# Mutating a minibinder against thiol peroxidase

The target was thiol peroxidase from Chlorobaculum tepidum.

Target sequence: MIMATITLKGNSIHTAGELPAVGSQLPAFTLVKSDLSEVSPADFAGKKLVLNIFPSLDTAVCAASVRRFNKEAGERGDAVVLCISADLPFAQGRFCTTEGLDNVVPLSVYRSPEFGLDYGLTITDGPLKGLLSRAVIVTDASGKVLYAEQVPEIVQEPDYDKALAALA

Starting binder: DQYVLNDLRRVEALLARAERMEDPGRYAYMLGFALDDLEFIRKLMREEGIDNEREYERVRRRYEELVEARR

Computed backbone of the complex, before any changes:
């Protein structure tokens, strides 16, 4: 298993592996929506996907990313924004209601530890161990990865301009 | 503007939890996360032209008080 290195405020921490490669098919997943139902990529067939992945909605950077993609990508009829974290579905639902965010799909990994392993996203050490690292993946309508960004410093925002350009 | 207030309230809640922590390591981690959020919120306010400055400064002062309390 290839570990990847990122930082938390400049201190090295590690993830379970590397992101899916650009040009590959998105790995399978089964994740939990805020209403406790499960979804897989087949539930979004025919749509481009933005996987907005982060440690927790309860930080300002994560919250900002959800708001940014809700506005900039979530209003597109040809794309679905999946906001993926280890927060429980209840907390994710409350966040979206409180923020008035109707154009993103919050998804929880709490029952699916394989997601973080398959995507190389699980943080394996440090105070955030067990949470997902910050990443953005964009796919076309067939599930082919067009853009994949592992954010190298977990408290930094992803590159929104590059991610949104991949949806063009 | 409302989302900045929401972010600040989350920082306040985090600071309230930190204040009750006896373990110095956990205290330091929680204050570190609070500072990260405050720095980001300030950046967001500047970039978006949002003027929640009074509320920001109130939460920032609370953070500074907790830092001073355990020097």

Nothing was measured at the bench; all structures and effects on binding were computed predictions.

## Design 1: F40W/K43N

Predicted affinity fell after F40W/K43N. Binder F40, on helix 2, had rested against target A60, V61, A64 and E157, while binder K43 formed a salt bridge to that glutamate. The mutant could not be placed reliably, so crowding by the indole and loss of the charge pair were only possible explanations. The starting binder remained the baseline.

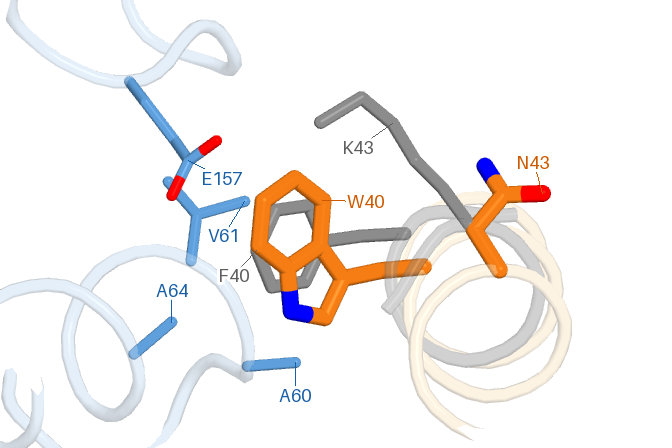
F40W/K43N beside target A60, V61, A64 and E157, with old side chains gray, new ones orange and target residues blue. In every panel, a dashed line is a polar contact in that particular model; the text follows the consensus of the predictions, so the two can differ.

## Design 2: A28F/Y29M

If tested, A28F/Y29M was expected to come out ahead of the baseline. On helix 2, methionine took over the tyrosine's contact with target P127, while position 28 made no lasting contact in either form. A flexible, nonpolar side chain may have suited the proline better, but neither mutation was tried alone. Both were carried forward.

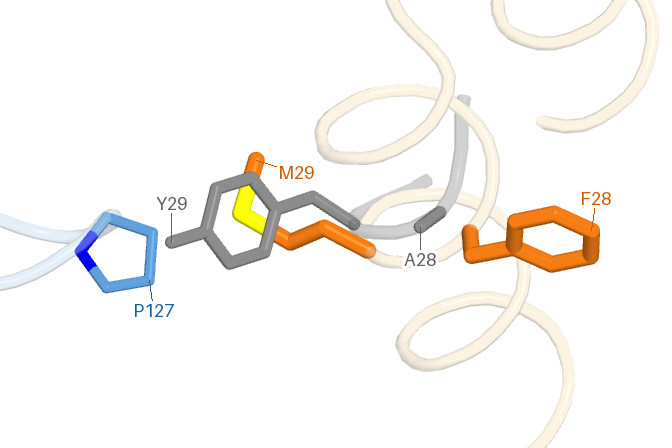
A28F/Y29M with target P127.

## Design 3: Y3L/D7S

The Y3L/D7S variant was modelled as a worse binder than the baseline. Both original helix 1 residues had engaged target R67, Y3 by packing and D7 through a salt bridge. No dependable pose emerged, but losing the bridge plausibly cost more than was gained by relieving D7's repulsion with target E99.

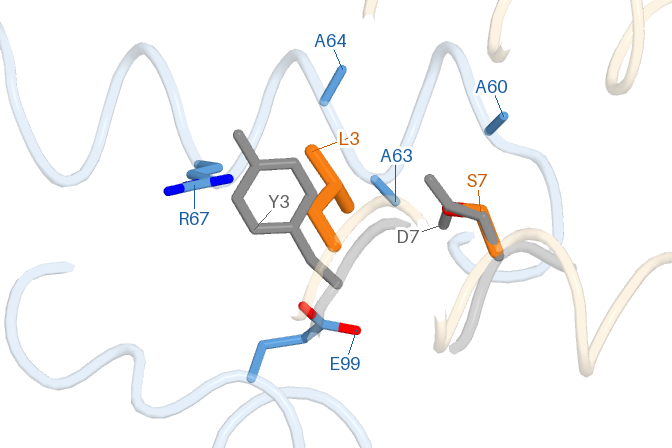
Y3L/D7S with target A60, A63, A64, R67 and E99.

## Design 4: E12L/A13R/G32D

With E12L/A13R/G32D, the binder was predicted to rank alongside the baseline, which was retained. Helix 1 positions 12 and 13 stayed off the target, and aspartate at 32 only grazed target K9, as glycine had. Binder R10 and F33 lost their packing against target D58 and P127, respectively, at no evident net cost.

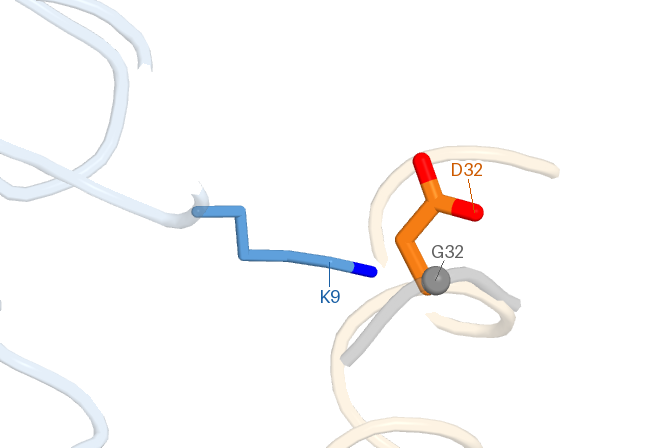
G32D with target K9.

## Design 5: F40I/L44Y

Making F40I/L44Y lowered computed binding. Isoleucine kept target A60 and V61 but no longer reached A64 or E157, and tyrosine gave up the leucine's glancing contact with target R67. Elsewhere, binder Y3 picked up target E99 and binder D36 picked up target V155, while F33 left target P127. Poorer coverage at position 40 was a plausible cause, though it was not isolated.

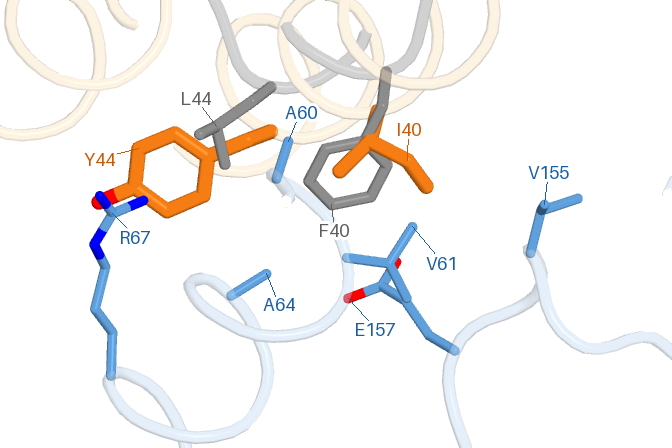
F40I/L44Y with target A60, V61, A64, R67, V155 and E157.

## Design 6: D7W/F40I

The computed verdict on D7W/F40I was a large loss. The pair removed both the carboxylate that bridged to target R67 and the ring that covered the patch around target V61. With no trustworthy pose for the complex, the damage could not be divided between them.

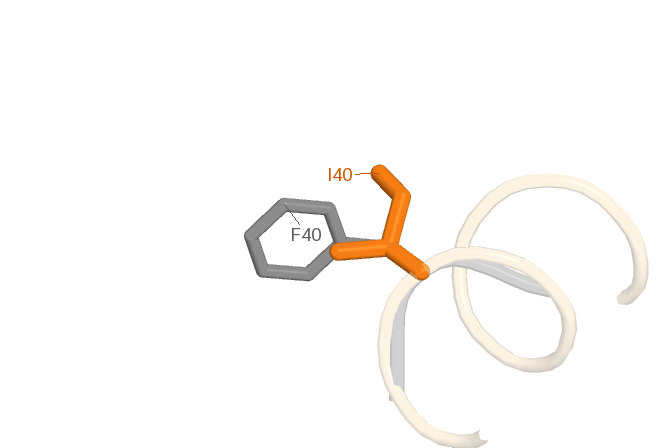
F40I, with the old binder laid onto the new pose and no target residue near enough to draw.

## Design 7: L44M

Predicted affinity was essentially unchanged after L44M. Like leucine, methionine at this helix 2 position merely brushed target R67, as might be expected of a conservative swap at the rim. Binder F33 again slipped off target P127, and leucine stayed in the baseline.

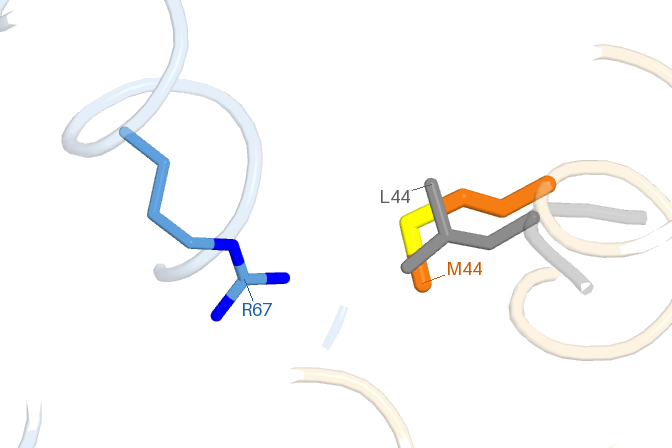
L44M with target R67.

## Design 8: Y3N/R10M

In a test, Y3N/R10M was expected to finish level with the baseline. Asparagine still lay against target R67, and methionine against target D58. Removing binder R10 sacrificed a salt bridge to target E99 but also took a positive charge away from target R67, so the effects may have cancelled. Neither mutation was kept.

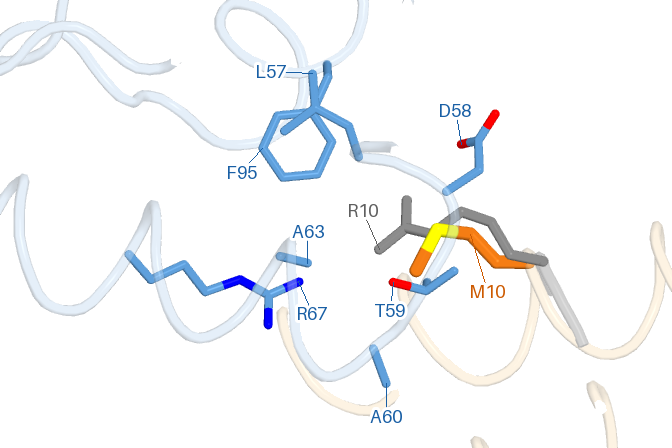
R10M with target residues including D58, R67 and F95.

## Design 9: D1E/E12L/M29F

The D1E/E12L/M29F variant was modelled as about as good a binder as the baseline, and was not adopted. Positions 1 and 12 had no stable target partner, and phenylalanine met target P127 as methionine had, suggesting room for either nonpolar group. Packing of binder R10 on target D58 and binder F33 on target P127 dropped out.

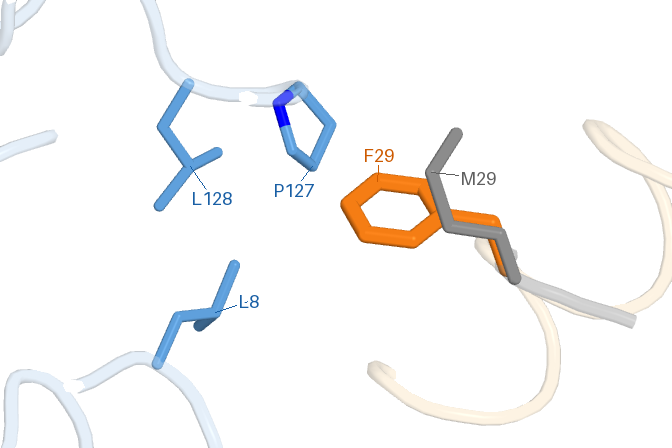
M29F with target L8, P127 and L128.

## Design 10: D23N/N52L

With D23N/N52L, the binder's predicted rank was about that of the baseline, which stood. Both positions lay in binder loops and held no target residue before or after. Binder F33 lost target P127 once more, a contact that appeared dispensable.

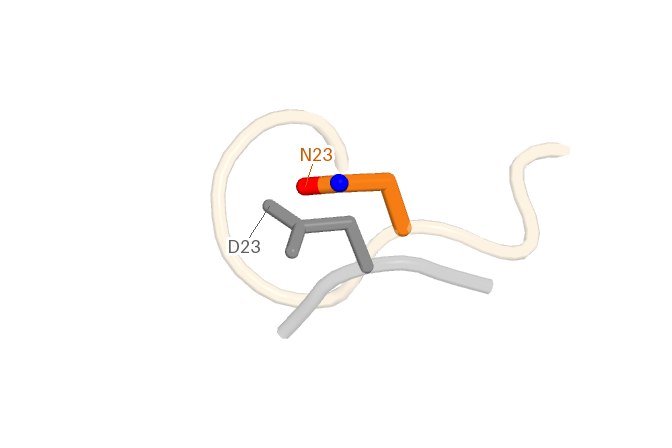
D23N, with no target residue close enough to show.

## Design 11: Y3H

Making Y3H raised predicted binding, and this single mutation set the new baseline. Histidine leaned on target R67 just as tyrosine had, while binder F33 came off target P127. The smaller ring may have fitted better beside the arginine, but the contacts themselves did not explain the gain.

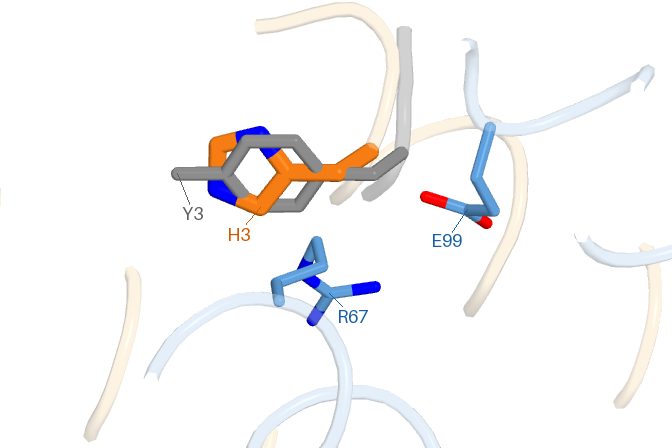
Y3H with target R67 and E99.

## Design 12: L14K/N52L

For L14K/N52L, the computed verdict was a slight gain. Where L14 on helix 1 had made no lasting contact, the longer lysine donated a hydrogen bond to the backbone of target D58. Loop position 52 stayed off the target. The new bond was the likelier contributor, although lysine was never tried alone, and both mutations entered the baseline.

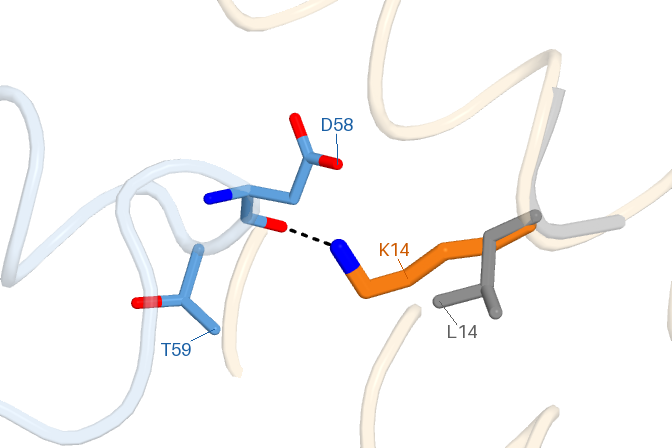
L14K with target D58 and T59.

## Design 13: R9D/A13R

Modelled affinity hardly moved after R9D/A13R. Neither helix 1 position engaged the target, which probably explained why even a charge reversal was tolerated. Binder R10 stopped packing against target D58, and binder F33 against target L8. The baseline was left as it was.

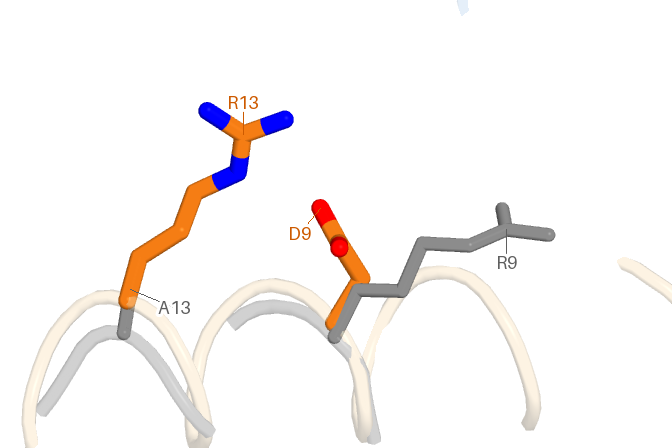
R9D/A13R, with no target residue within drawing range.

## Design 14: F40H/L44E

If tested, F40H/L44E was expected to fall far behind the baseline. Histidine kept target A60, V61 and E157 and added a hydrogen bond to E157, while glutamate formed a salt bridge with target R67. However, position 40 lost target A64, and binder I41 lost target A60. The new polar bonds may not have repaid the cost of desolvation and weaker hydrophobic packing.

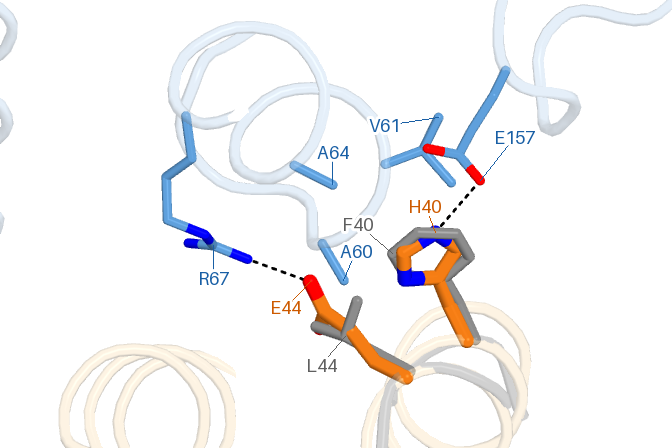
F40H/L44E with target A60, V61, A64, R67 and E157.

## Design 15: V4I/A18V/G25D

The V4I/A18V/G25D variant was predicted to be a better binder than the baseline, and replaced it. Positions 4 and 18 on helix 1 and 25 on helix 2 made no persistent target contact before or after. Any explanation was therefore indirect, perhaps a change in how the helices were stabilized or positioned.

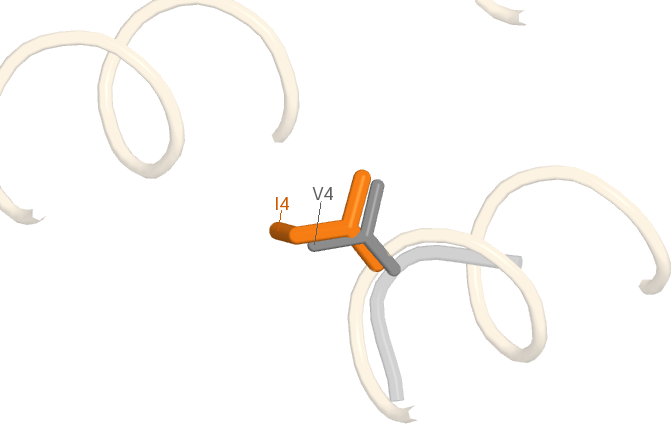
V4I, with no target residue near enough to appear.

## Design 16: H3Q/M29K

With H3Q/M29K, the binder was predicted to rank below the baseline. Glutamine still lay against target R67, but lysine only skimmed target P127. Binder F33 lost target L8, although binder K14 gained packing against target D58. A charge probably suited the proline's nonpolar surface poorly, but losing H3 may also have mattered.

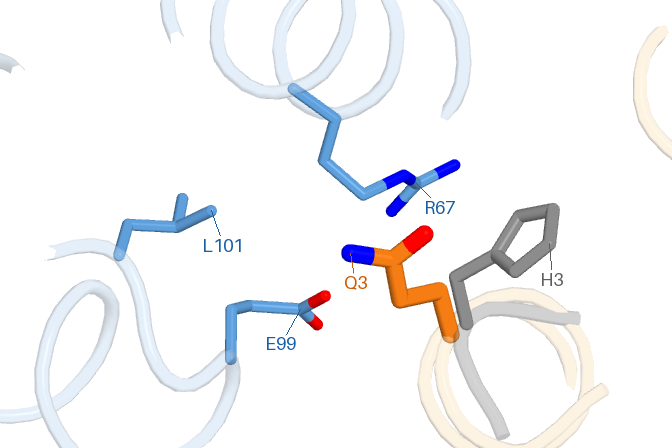
H3Q with target R67, E99 and L101.

## Design 17: V18A/D25G

Making V18A/D25G brought computed binding down. Neither position held the target, and a new salt bridge from binder R10 to target D58 did not explain the decline. Because this reversion left I4 in place, it indicated that V18, D25 or both were contributing, and they stayed in the baseline.

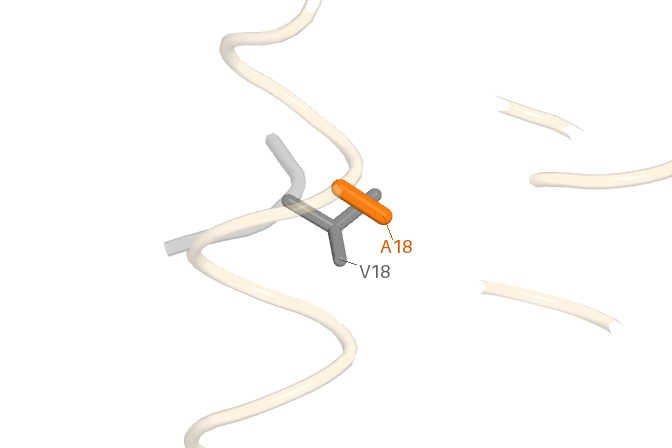
V18A, with no target residue close enough to draw.

## Design 18: K43R

The predicted verdict on K43R was neutral. The lysine's salt bridge to target E157 gave way to a marginal touch by arginine, suggesting that the bridge mattered little while a positive charge remained nearby. Lysine was retained.

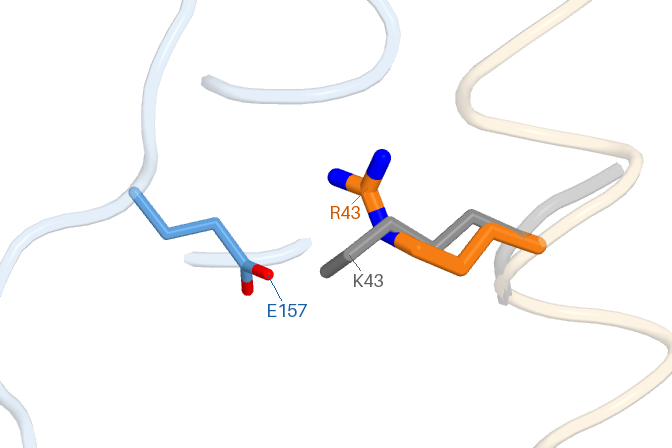
K43R with target E157.

## What the target wants from a binder

Design 15 was the best overall, carrying Y3H/V4I/L14K/A18V/G25D/A28F/Y29M/N52L. It was predicted to bind far better than the start, with moderate confidence in its modelled interface.

Final binder: DQHILNDLRRVEAKLARVERMEDPDRYFMMLGFALDDLEFIRKLMREEGIDLEREYERVRRRYEELVEARR

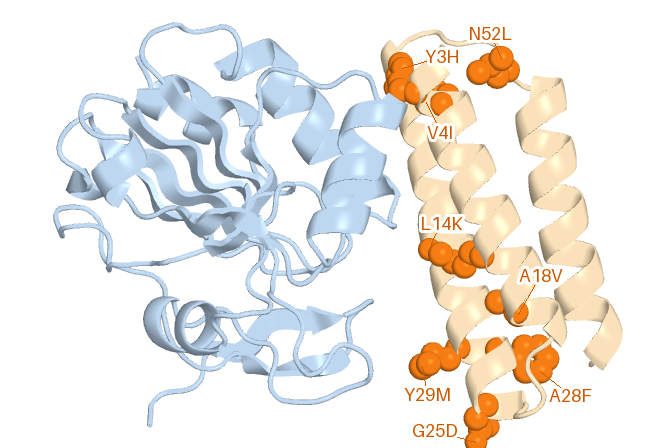
The whole final complex, with the target pale blue, the binder pale orange and side chains that differ from the start as orange spheres.

On helix 2, the predictions favored phenylalanine at 40, spanning target A60, V61 and A64, with I41 beside it and D37 hydrogen bonding to the backbone of target A60. They also favored a nonpolar residue, methionine or phenylalanine, at 29 against target P127, near where binder F33 met target L8 and L128. Binder D36 and K43 paired with target K9 and E157, respectively. Positions 33, 36, 37 and 41 were never varied, so their roles rested on the modelled structure alone.

On helix 1, the predictions favored histidine at 3 and aspartate at 7 facing target R67. Binder N6 and R10 engaged target E99, although R10 appeared replaceable. K14 came with a slight gain, but its hydrogen bond was not among the final contacts. Away from the interface, the V18/D25 pair was worth keeping.

The predictions argued against replacing F40 or D7 and against lysine at 29, though each was tried only alongside another mutation. They also disfavored trading hydrophobic packing around target A60 for extra polar bonds.